Recognition of a GIY-YIG domain protein by an antibody Fv

A protein surface that mixes charged and nonpolar groups poses a double problem: a binder must cover the nonpolar patches while compensating the charges that it removes from water. The site considered here, on a GIY-YIG domain-containing protein from Pseudomonadota, was of this kind, with basic and acidic side chains lying among tryptophans, leucines and histidines. All structures were modeled, and every statement about binding is a prediction drawn from those models rather than a measurement.

The target sequence was: MKQPCVYILASNRNGTLYIGVTADLRARIWQHRTATDKGFTQRYDVGQLVHFELHDSMENAILREKRLKKWRRAWKLDLIEKHNPDWNDLFDSLNA

The starting antibody Fv was: VH: QITLKESGPTLVKPTQTLTLTCTVSGFSQLGMAVHWIRQPPGKALEWLGVIQYKGSKVYNAAFMSRLTITKDNSKNQVVLTMNNMDPVDTATYYCARQLVVNPGFHYWGQGTLVTVSS VL: DIQMTQSPSSLSASVGDRVTITCKASQDIIDELAWYQQKPGKAPKLLIYDADIRQTGVPDRFSGSGYGTDFTFTISSLQPEDIATYFCQQDYVVHRTFGQGTKLEIK

Co-folded model of the target and the binder:
């Protein structure tokens, strides 16, 4: 399934955060986890999907992603915890 | 693609329990939170609660003593149960799903009018 | 609870007019605000989210602005099909709250 998404990865509860945008969330998170590209998320063990947002276009998703990257950390934590207070890894939910 | 449809009784007597079912079609695993929202005739929309795919729930404090939201993933159904109905609970009840976590509900069911009267 | 105060409660305007509706939150909600259109007997339709991001397929005459507590919804050139009730919704906290609505009629 291809759908514009903004997502946040974390190393753990209240850990290092990574914000990204993709047209294929499942594939992109899998790439982050399998060390396919050896980027930031692999280096800092940032692979737990703790937040995601579906958008109706890549333009709107990119707009939101750029705003979230400029948010204060406290606001990002509040956003995560609003819908995921236990910091569950949401990747497995994509399968069901 | 993704559609939601509310079903259940349209008439309930005072003190009875309301049970509504939201059937979700177009199996998207992304953004699987399902919200219940109601609108009394001529009044503002009122958020009732949410259930996540994994089953965690949050209720509007004004209703939490008589409100239960459950789900059956095998049937793609989310069920609202509200005890001790009163005529002031007459409203159109909607289920809705977020496409974007903040803000906004992108997918709404068509709604079902529930009348509470003798 | 975050209270959403919307004004005006009703509005009558002519085709081609610029229409402005305001929404004030009782606390800072950053940009976590949506605008809906609701026609009689229908479910609400999302028009604007994150204060100023227009949903795909929504005509560009609809726009939103604001940040913090004060938000504005604008229809730049009113069309006959825009007869509806419009309302805002904050999505900053889990307990979502909605404005009372602005009933828009065309002269």
């Amino acid at each position: 399934m291809k759908q514009p998404c903004v997502y946040i990865l974390a190393s753990n509860r209240n850990g290092t955060l990574y914000i990204g945008v993709t047209a294929d969330l499942r594939a992109r998170i899998w790439q982050h986890r399998t060390a396919t590209d050896k980027g930031f998320t692999q280096r800092y063990d940032v692979g737990q999907l703790v937040h995601f947002e579906l958008h109706d276009s890549m333009e709107n998703a990119i707009l939101r992603e750029k705003r979230l990257k400029k948010w204060r950390r406290a606001w990002k934590l509040d956003l995560i915890e609003k819908h995921n207070p236990d910091w569950n890894d949401l990747f497995d939910s994509l399968n069901a | 693609q993704i559609t939601l449809k509310e079903s259940g009784p349209t008439l309930v007597k005072p003190t009875q329990t309301l049970t509504l079912t939201c059937t979700v079609s177009g199996f998207s695993q992304l953004g699987m939170a399902v919200h219940w929202i109601r609108q009394p005739p001529g009044k503002a929309l009122e958020w009732l609660g949410v259930i996540q795919y994994k089953g965690s729930k949050v209720y509007n404090a004004a209703f939490m003593s008589r409100l239960t939201i459950t789900k059956d993933n095998s049937k793609n159904q989310v069920v609202l149960t509200m005890n001790n109905m009163d005529p002031v609970d007459t409203a159109t009840y909607y289920c809705a799903r977020q496409l974007v976590v903040n803000p906004g509900f992108h997918y709404w069911g068509q709604g079902t009018l529930v009348t509470v009267s003798s | 609870d975050i209270q959403m105060t919307q004004s005006p409660s009703s509005l009558s305007a002519s085709v081609g007019d610029r229409v402005t509706i305001t929404c004030k939150a009782s606390q800072d909600i950053i940009d976590e605000l949506a605008w809906y259109q609701q026609k009689p007997g229908k479910a609400p339709k999302l028009l604007i989210y994150d204060a100023d991001i227009r949903q795909t397929g929504v005509p560009d005459r609809f726009s939103g602005s604001g940040y913090g507590t004060d938000f504005t919804f604008t229809i730049s050139s009113l069309q006959p099909e825009d007869i509806a009730t419009y309302f805002c919704q904050q999505d900053y906290v889990v307990h979502r709250t909605f404005g009372q609505g602005t009933k828009l009629e065309i002269k």

Antibody residues are marked VH or VL and numbered sequentially along each chain; residues without a chain label belong to the target. In the starting model, acidic residues of CDR-L1 and CDR-L2 faced the helical residues R64 and R67, VL I30 lay against W71 and W75, and CDR-L3 gathered around K82. The VH loops covered the strand from H51 to L54 and reached H83 and the target's C-terminal end. Each variant was made from the current lead, the best design up to that point, and compared with it.

The replacement VH L99W enlarged a CDR-H3 leucine that rested on L54 in the target's strand. Predicted affinity increased, and the variant became the current lead. The tryptophan met the same residue, while hydrogen bonds appeared from VH Q52 to the H83 side chain and from VL Y49 to D56. The broad indole probably covered L54 more fully, although the adjustments elsewhere may have contributed.

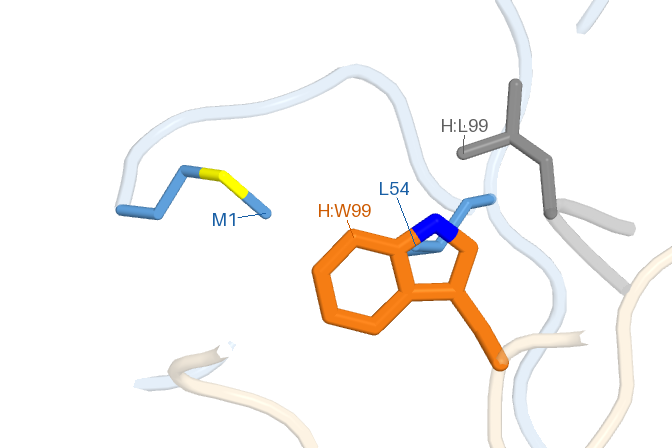
VH L99W is shown near target M1 and L54, with the earlier binder superimposed on the new pose, the old side chain gray, the new one orange and target residues blue. Here and below, any dashes link polar atoms that lie close in one sampled model; the description keeps to bonds found in a majority of the models.

In CDR-H1, VH L30S put a small polar residue in place of a leucine that now touched M1. Predicted affinity was essentially unchanged, and the leucine was kept. The serine donated a hydrogen bond to the backbone of S93, which suggested an even trade of nonpolar contact for polar contact.

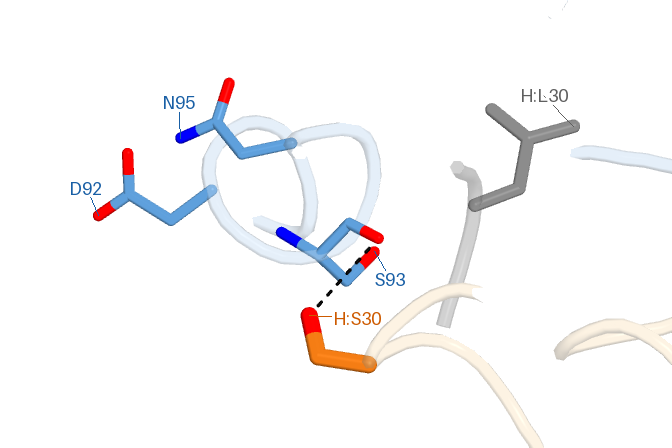
VH L30S is shown with target D92, S93 and N95, the earlier binder superimposed on the new pose.

VL E32W replaced a CDR-L1 glutamate that formed a salt bridge with R64 and leaned against W71. It was predicted to destabilize the complex severely and was discarded. The variant could not be placed reliably on the target, so its contacts were unknown. Loss of the charge pair was a plausible cause, perhaps compounded by the bulk of the indole.

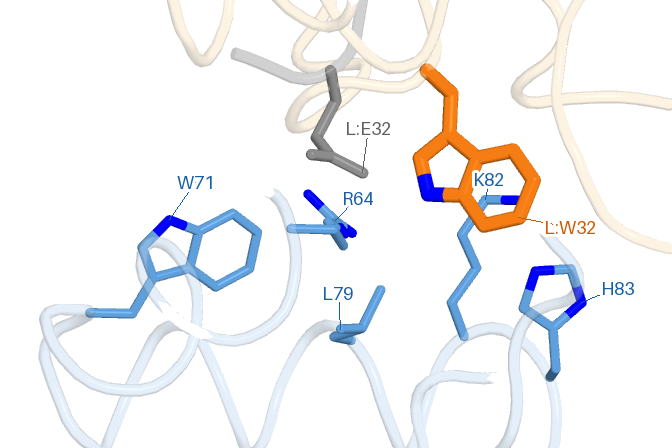
VL E32W is shown with target R64, W71, L79, K82 and H83.

In the same loop, VL I30L exchanged the isoleucine lying against W71 and W75 for its isomer. Predicted affinity decreased sharply, and isoleucine stayed. No dependable bound structure emerged. Since leucine has similar size and hydrophobicity but branches one carbon farther from the backbone, the tryptophans may have required a particular shape.

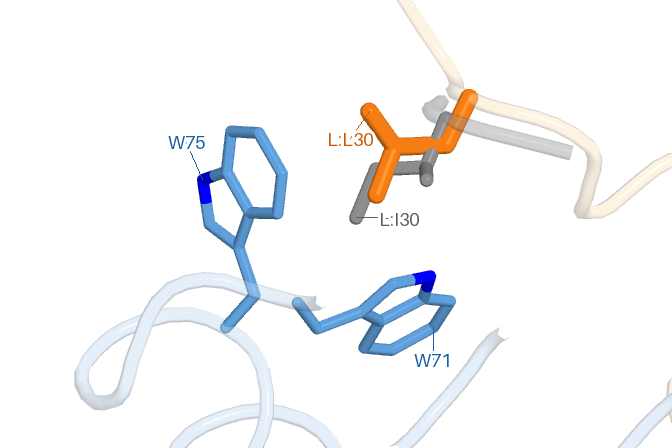
VL I30L is shown with target W71 and W75.

The framework replacement VL Y49L removed a tyrosine that lay against H55 and hydrogen-bonded to both H55 and D56. There was little change in predicted affinity, and the current lead stood. Leucine made no persistent contact with the target. The tyrosine's interactions apparently added little net stability, as can happen when water serves polar groups about equally well.

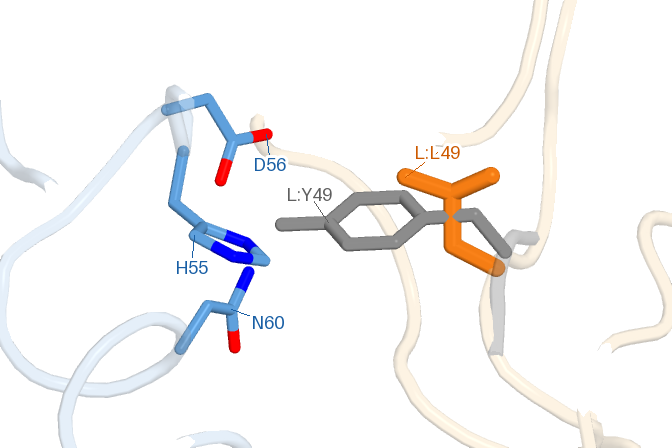
VL Y49L is shown with target H55, D56 and N60.

VH A33E introduced a carboxylate in CDR-H1, where alanine had no lasting contact with the target. This replacement was predicted to stabilize the complex and was carried forward. The glutamate only grazed H83, but VH Q52 exchanged its hydrogen bond to H83 for one to the K82 backbone, and VH K54 came against N88. The benefit may have arisen from this local rearrangement as much as from the new side chain's reach.

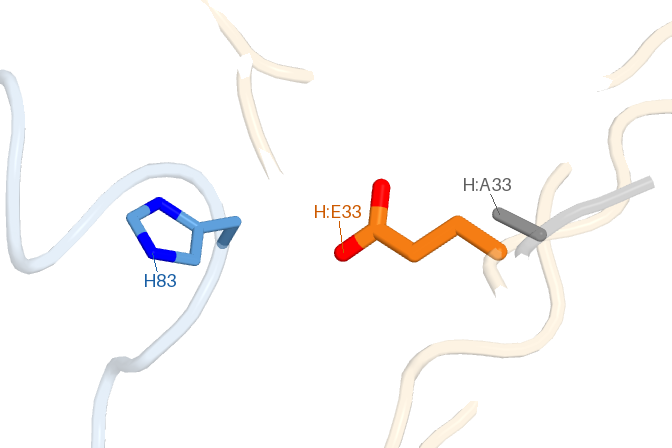
VH A33E is shown with target H83.

In CDR-H3, VH N102T altered an asparagine that touched L54 and hydrogen-bonded to its backbone. Predicted affinity stayed about level, so the replacement was not adopted. Threonine preserved the hydrogen bond. Elsewhere, VH V100 met L54, VH P103 met R64 and VL D50 paired with R67, while VH Y53 left S93, VH V101 left H51 and VL D31 lost its salt bridge to R64. These gains and losses seemed to cancel.

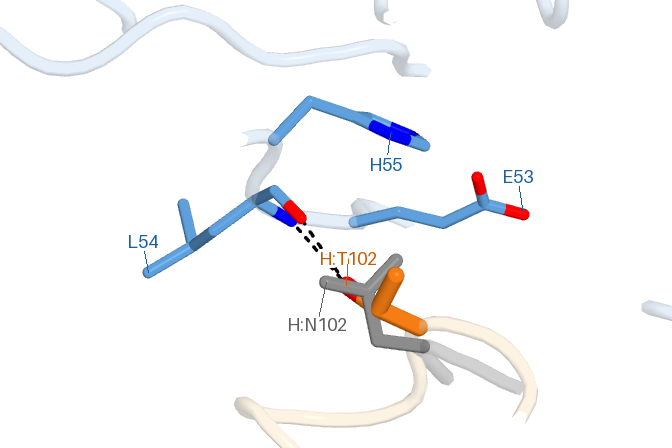
VH N102T is shown with target E53, L54 and H55.

VL V94K placed a positive charge in CDR-L3, where valine had rested against K82. The effect on predicted affinity was negligible, and valine was retained. The lysine also lay against K82. Its methylene groups could presumably supply the contact while its flexible end kept the like charges apart.

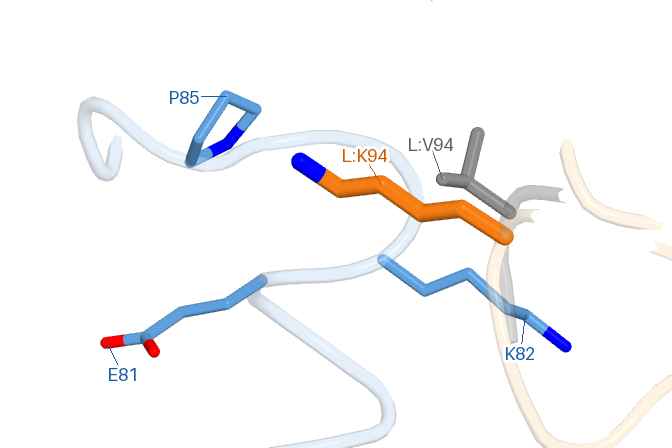
VL V94K is shown with target E81, K82 and P85.

Nearby, VL Y92K replaced a tyrosine that was hydrogen-bonded to D78 on a target helix. Predicted affinity increased, making this variant the current lead. The lysine formed a salt bridge with D78, although VH Y53 lost contact with L90 and VH K54 with N88. An ammonium group probably complemented the carboxylate better than a neutral hydroxyl had.

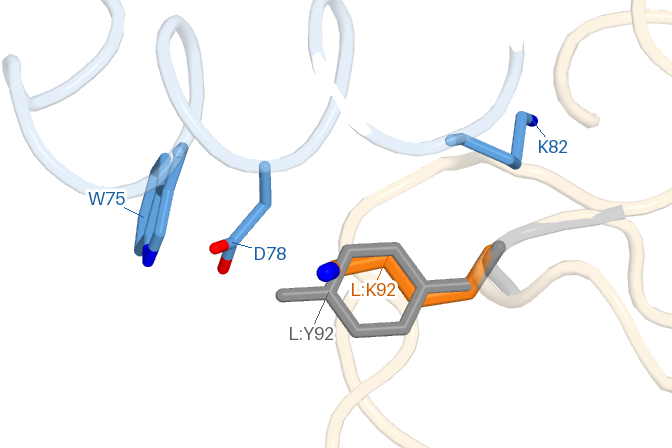
VL Y92K is shown with target W75, D78 and K82.

VL I30D substituted an acid for the isoleucine in contact with W71 and W75. A large decrease in predicted affinity followed, and the variant was set aside. Its position on the target was too uncertain to interpret. On chemical grounds, a carboxylate would be costly to desolvate against the indole rings and a poor substitute for a hydrocarbon surface.

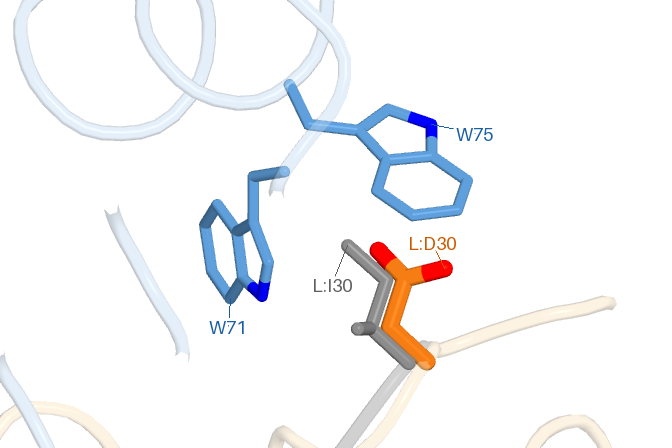
VL I30D is shown with target W71 and W75.

With VL E32P, proline took the place of the glutamate that paired with R64 and touched W71. The change was predicted to destabilize the complex greatly and was not kept. Proline had no sustained contact with the target, and VH Q52 lost its hydrogen bond to the K82 backbone. As with tryptophan, the missing glutamate interactions offered a likely explanation, and proline may also have constrained the loop.

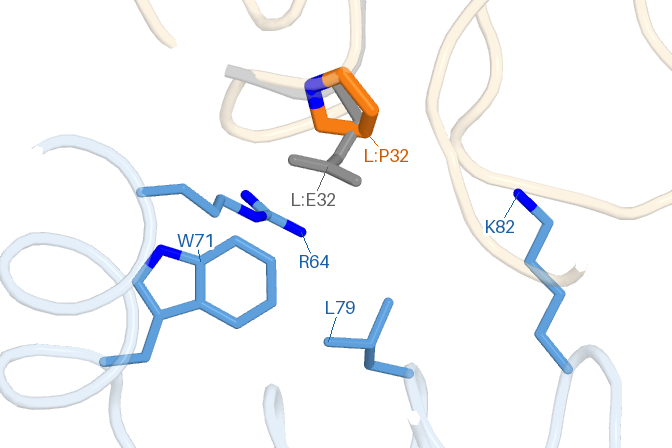
VL E32P is shown with target R64, W71, L79 and K82.

In CDR-L2, VL T56K replaced a threonine that lay against the target loop residue D56 and hydrogen-bonded to it through both backbone and side chain. Predicted affinity hardly moved, leaving the current lead in place. Lysine kept the backbone bond and the packing but formed no salt bridge. Hydrogen bonds from VL Y49 to D56 and from the VL D50 backbone to R67 disappeared, while VH gained contacts with E53, N88 and L90. Proximity to an opposite charge was apparently not enough to give a net benefit.

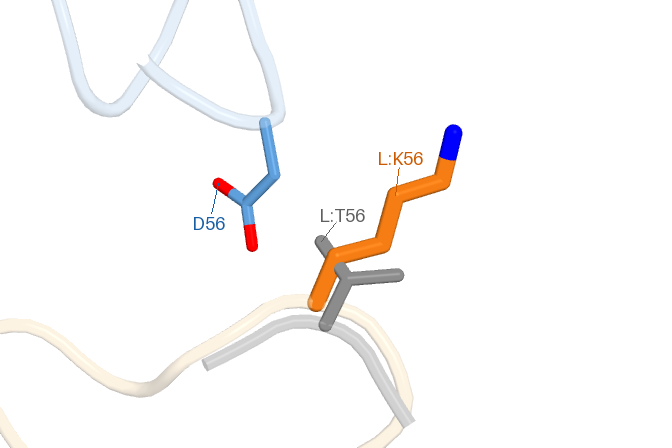
VL T56K is shown with target D56.

The adjacent replacement, VL Q55R, changed a glutamine that only brushed D56. It was predicted to stabilize the complex and entered the current lead. Arginine made equally marginal contact with D56; VH Y53 regained L90, and the VL D50 backbone lost its hydrogen bond to R67. These contacts did not explain the gain, though longer-range attraction to D56 was a possibility.

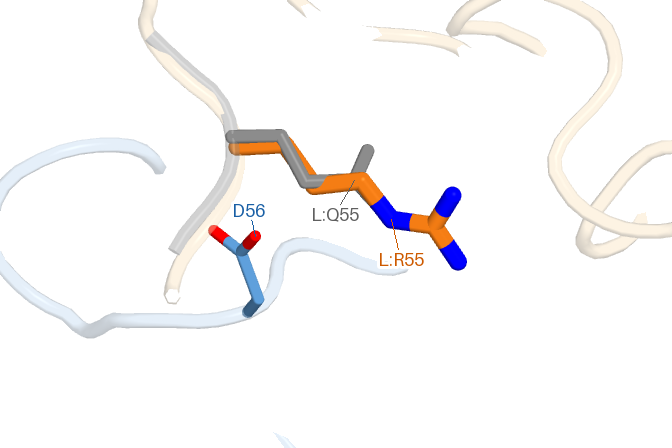
VL Q55R is shown with target D56.

VL E32K reversed the charge of the glutamate that engaged R64 and W71. Predicted affinity decreased, and glutamate was again retained. The lysine sat close to R64, where repulsion would be expected, and no longer touched W71. All the replacements tried here were consistent with a need for the glutamate's interactions, but the contacts did not show why lysine cost less than tryptophan or proline.

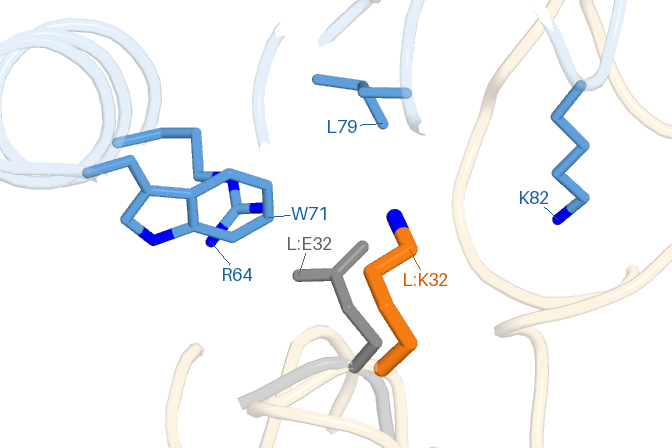
VL E32K is shown with target R64, W71, L79 and K82.

VL K92Q exchanged the CDR-L3 lysine paired with D78 for a neutral amide. This was predicted to destabilize the complex, so lysine remained. Glutamine lost the salt bridge and made only glancing contact with K82, while VH V101 withdrew from E53. That lysine outperformed both tyrosine and glutamine suggested that charge mattered here beyond the ability to form hydrogen bonds.

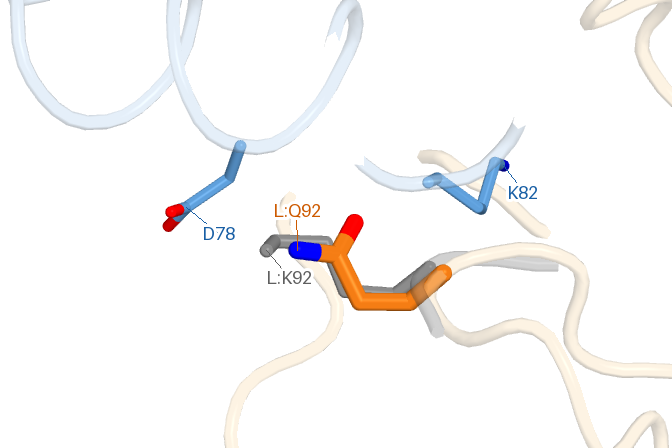
VL K92Q is shown with target D78 and K82.

VL I30S put serine where isoleucine met W71 and W75. Predicted affinity decreased steeply, and the variant was dropped. Serine still touched both tryptophans, although VH Q52 lost its bond to the K82 backbone. Taken with the leucine and aspartate variants, this implied that contact alone was insufficient and that the patch favored both the shape and the nonpolar surface of isoleucine.

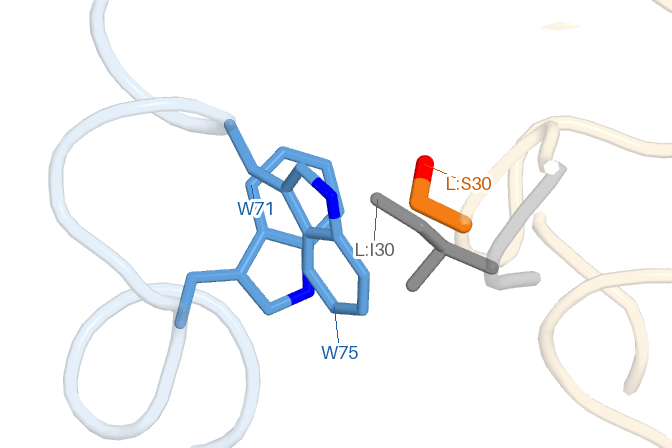
VL I30S is shown with target W71 and W75.

VL D50Y replaced a CDR-L2 aspartate that lay against R64 and formed a salt bridge with it, but also sat near the like charge of E53. The replacement was predicted to destabilize the complex strongly and was rejected. Tyrosine hydrogen-bonded to E53 and touched E53, H55 and R64, and CDR-H3 gained contacts with L54 and H55. However, VL E32 switched its salt bridge from R64 to K82, VH Q52 released the K82 backbone, and VH Y53 left L90. The lost charge pairing around R64 probably outweighed the added packing.

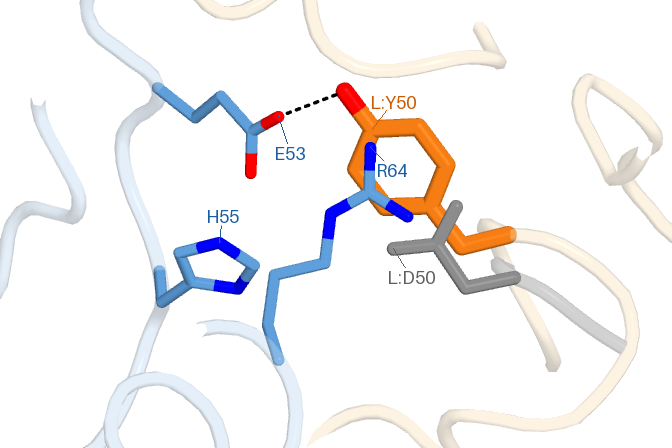
VL D50Y is shown with target E53, H55 and R64.

The best design overall carried VH A33E, VH L99W, VL Q55R and VL Y92K. Its predicted affinity was far higher than that of the starting Fv, and its interface was modeled with confidence.

Its sequence was: VH: QITLKESGPTLVKPTQTLTLTCTVSGFSQLGMEVHWIRQPPGKALEWLGVIQYKGSKVYNAAFMSRLTITKDNSKNQVVLTMNNMDPVDTATYYCARQWVVNPGFHYWGQGTLVTVSS VL: DIQMTQSPSSLSASVGDRVTITCKASQDIIDELAWYQQKPGKAPKLLIYDADIRRTGVPDRFSGSGYGTDFTFTISSLQPEDIATYFCQQDKVVHRTFGQGTKLEIK

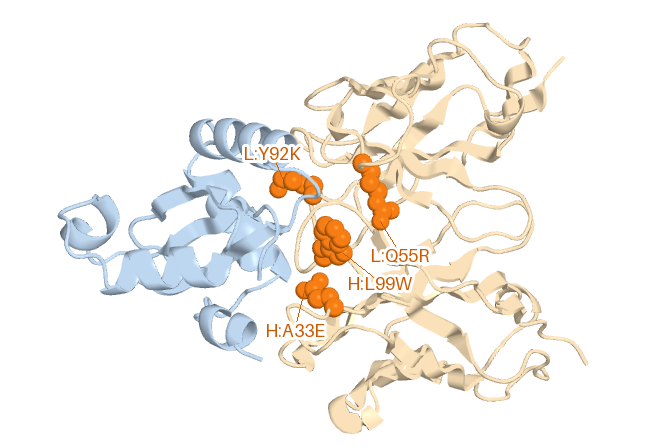
The whole final complex is shown with the target pale blue, the binder pale orange and the side chains that differ from the start as orange spheres.

The predictions favored a binder anchored by VL at R64 and the neighboring tryptophans. This called for isoleucine at VL 30 against W71 and W75, and for acidic side chains at VL 32 and VL 50 paired with R64. Around that core, they favored lysine at VL 92 to pair with D78, a broad aromatic side chain at VH 99 over L54, and glutamate at VH 33, which hydrogen-bonded to H83 in the final model. Arginine at VL 55 near D56 was also preferred, for less certain reasons. VH 30, VH 102, VL 49, VL 56 and VL 94 each tolerated the one replacement tried, without benefit. The changes to avoid were altering the shape or polarity of VL I30, neutralizing VL K92, and giving up the carboxylate at VL 32 or VL 50, even in exchange for more extensive contact.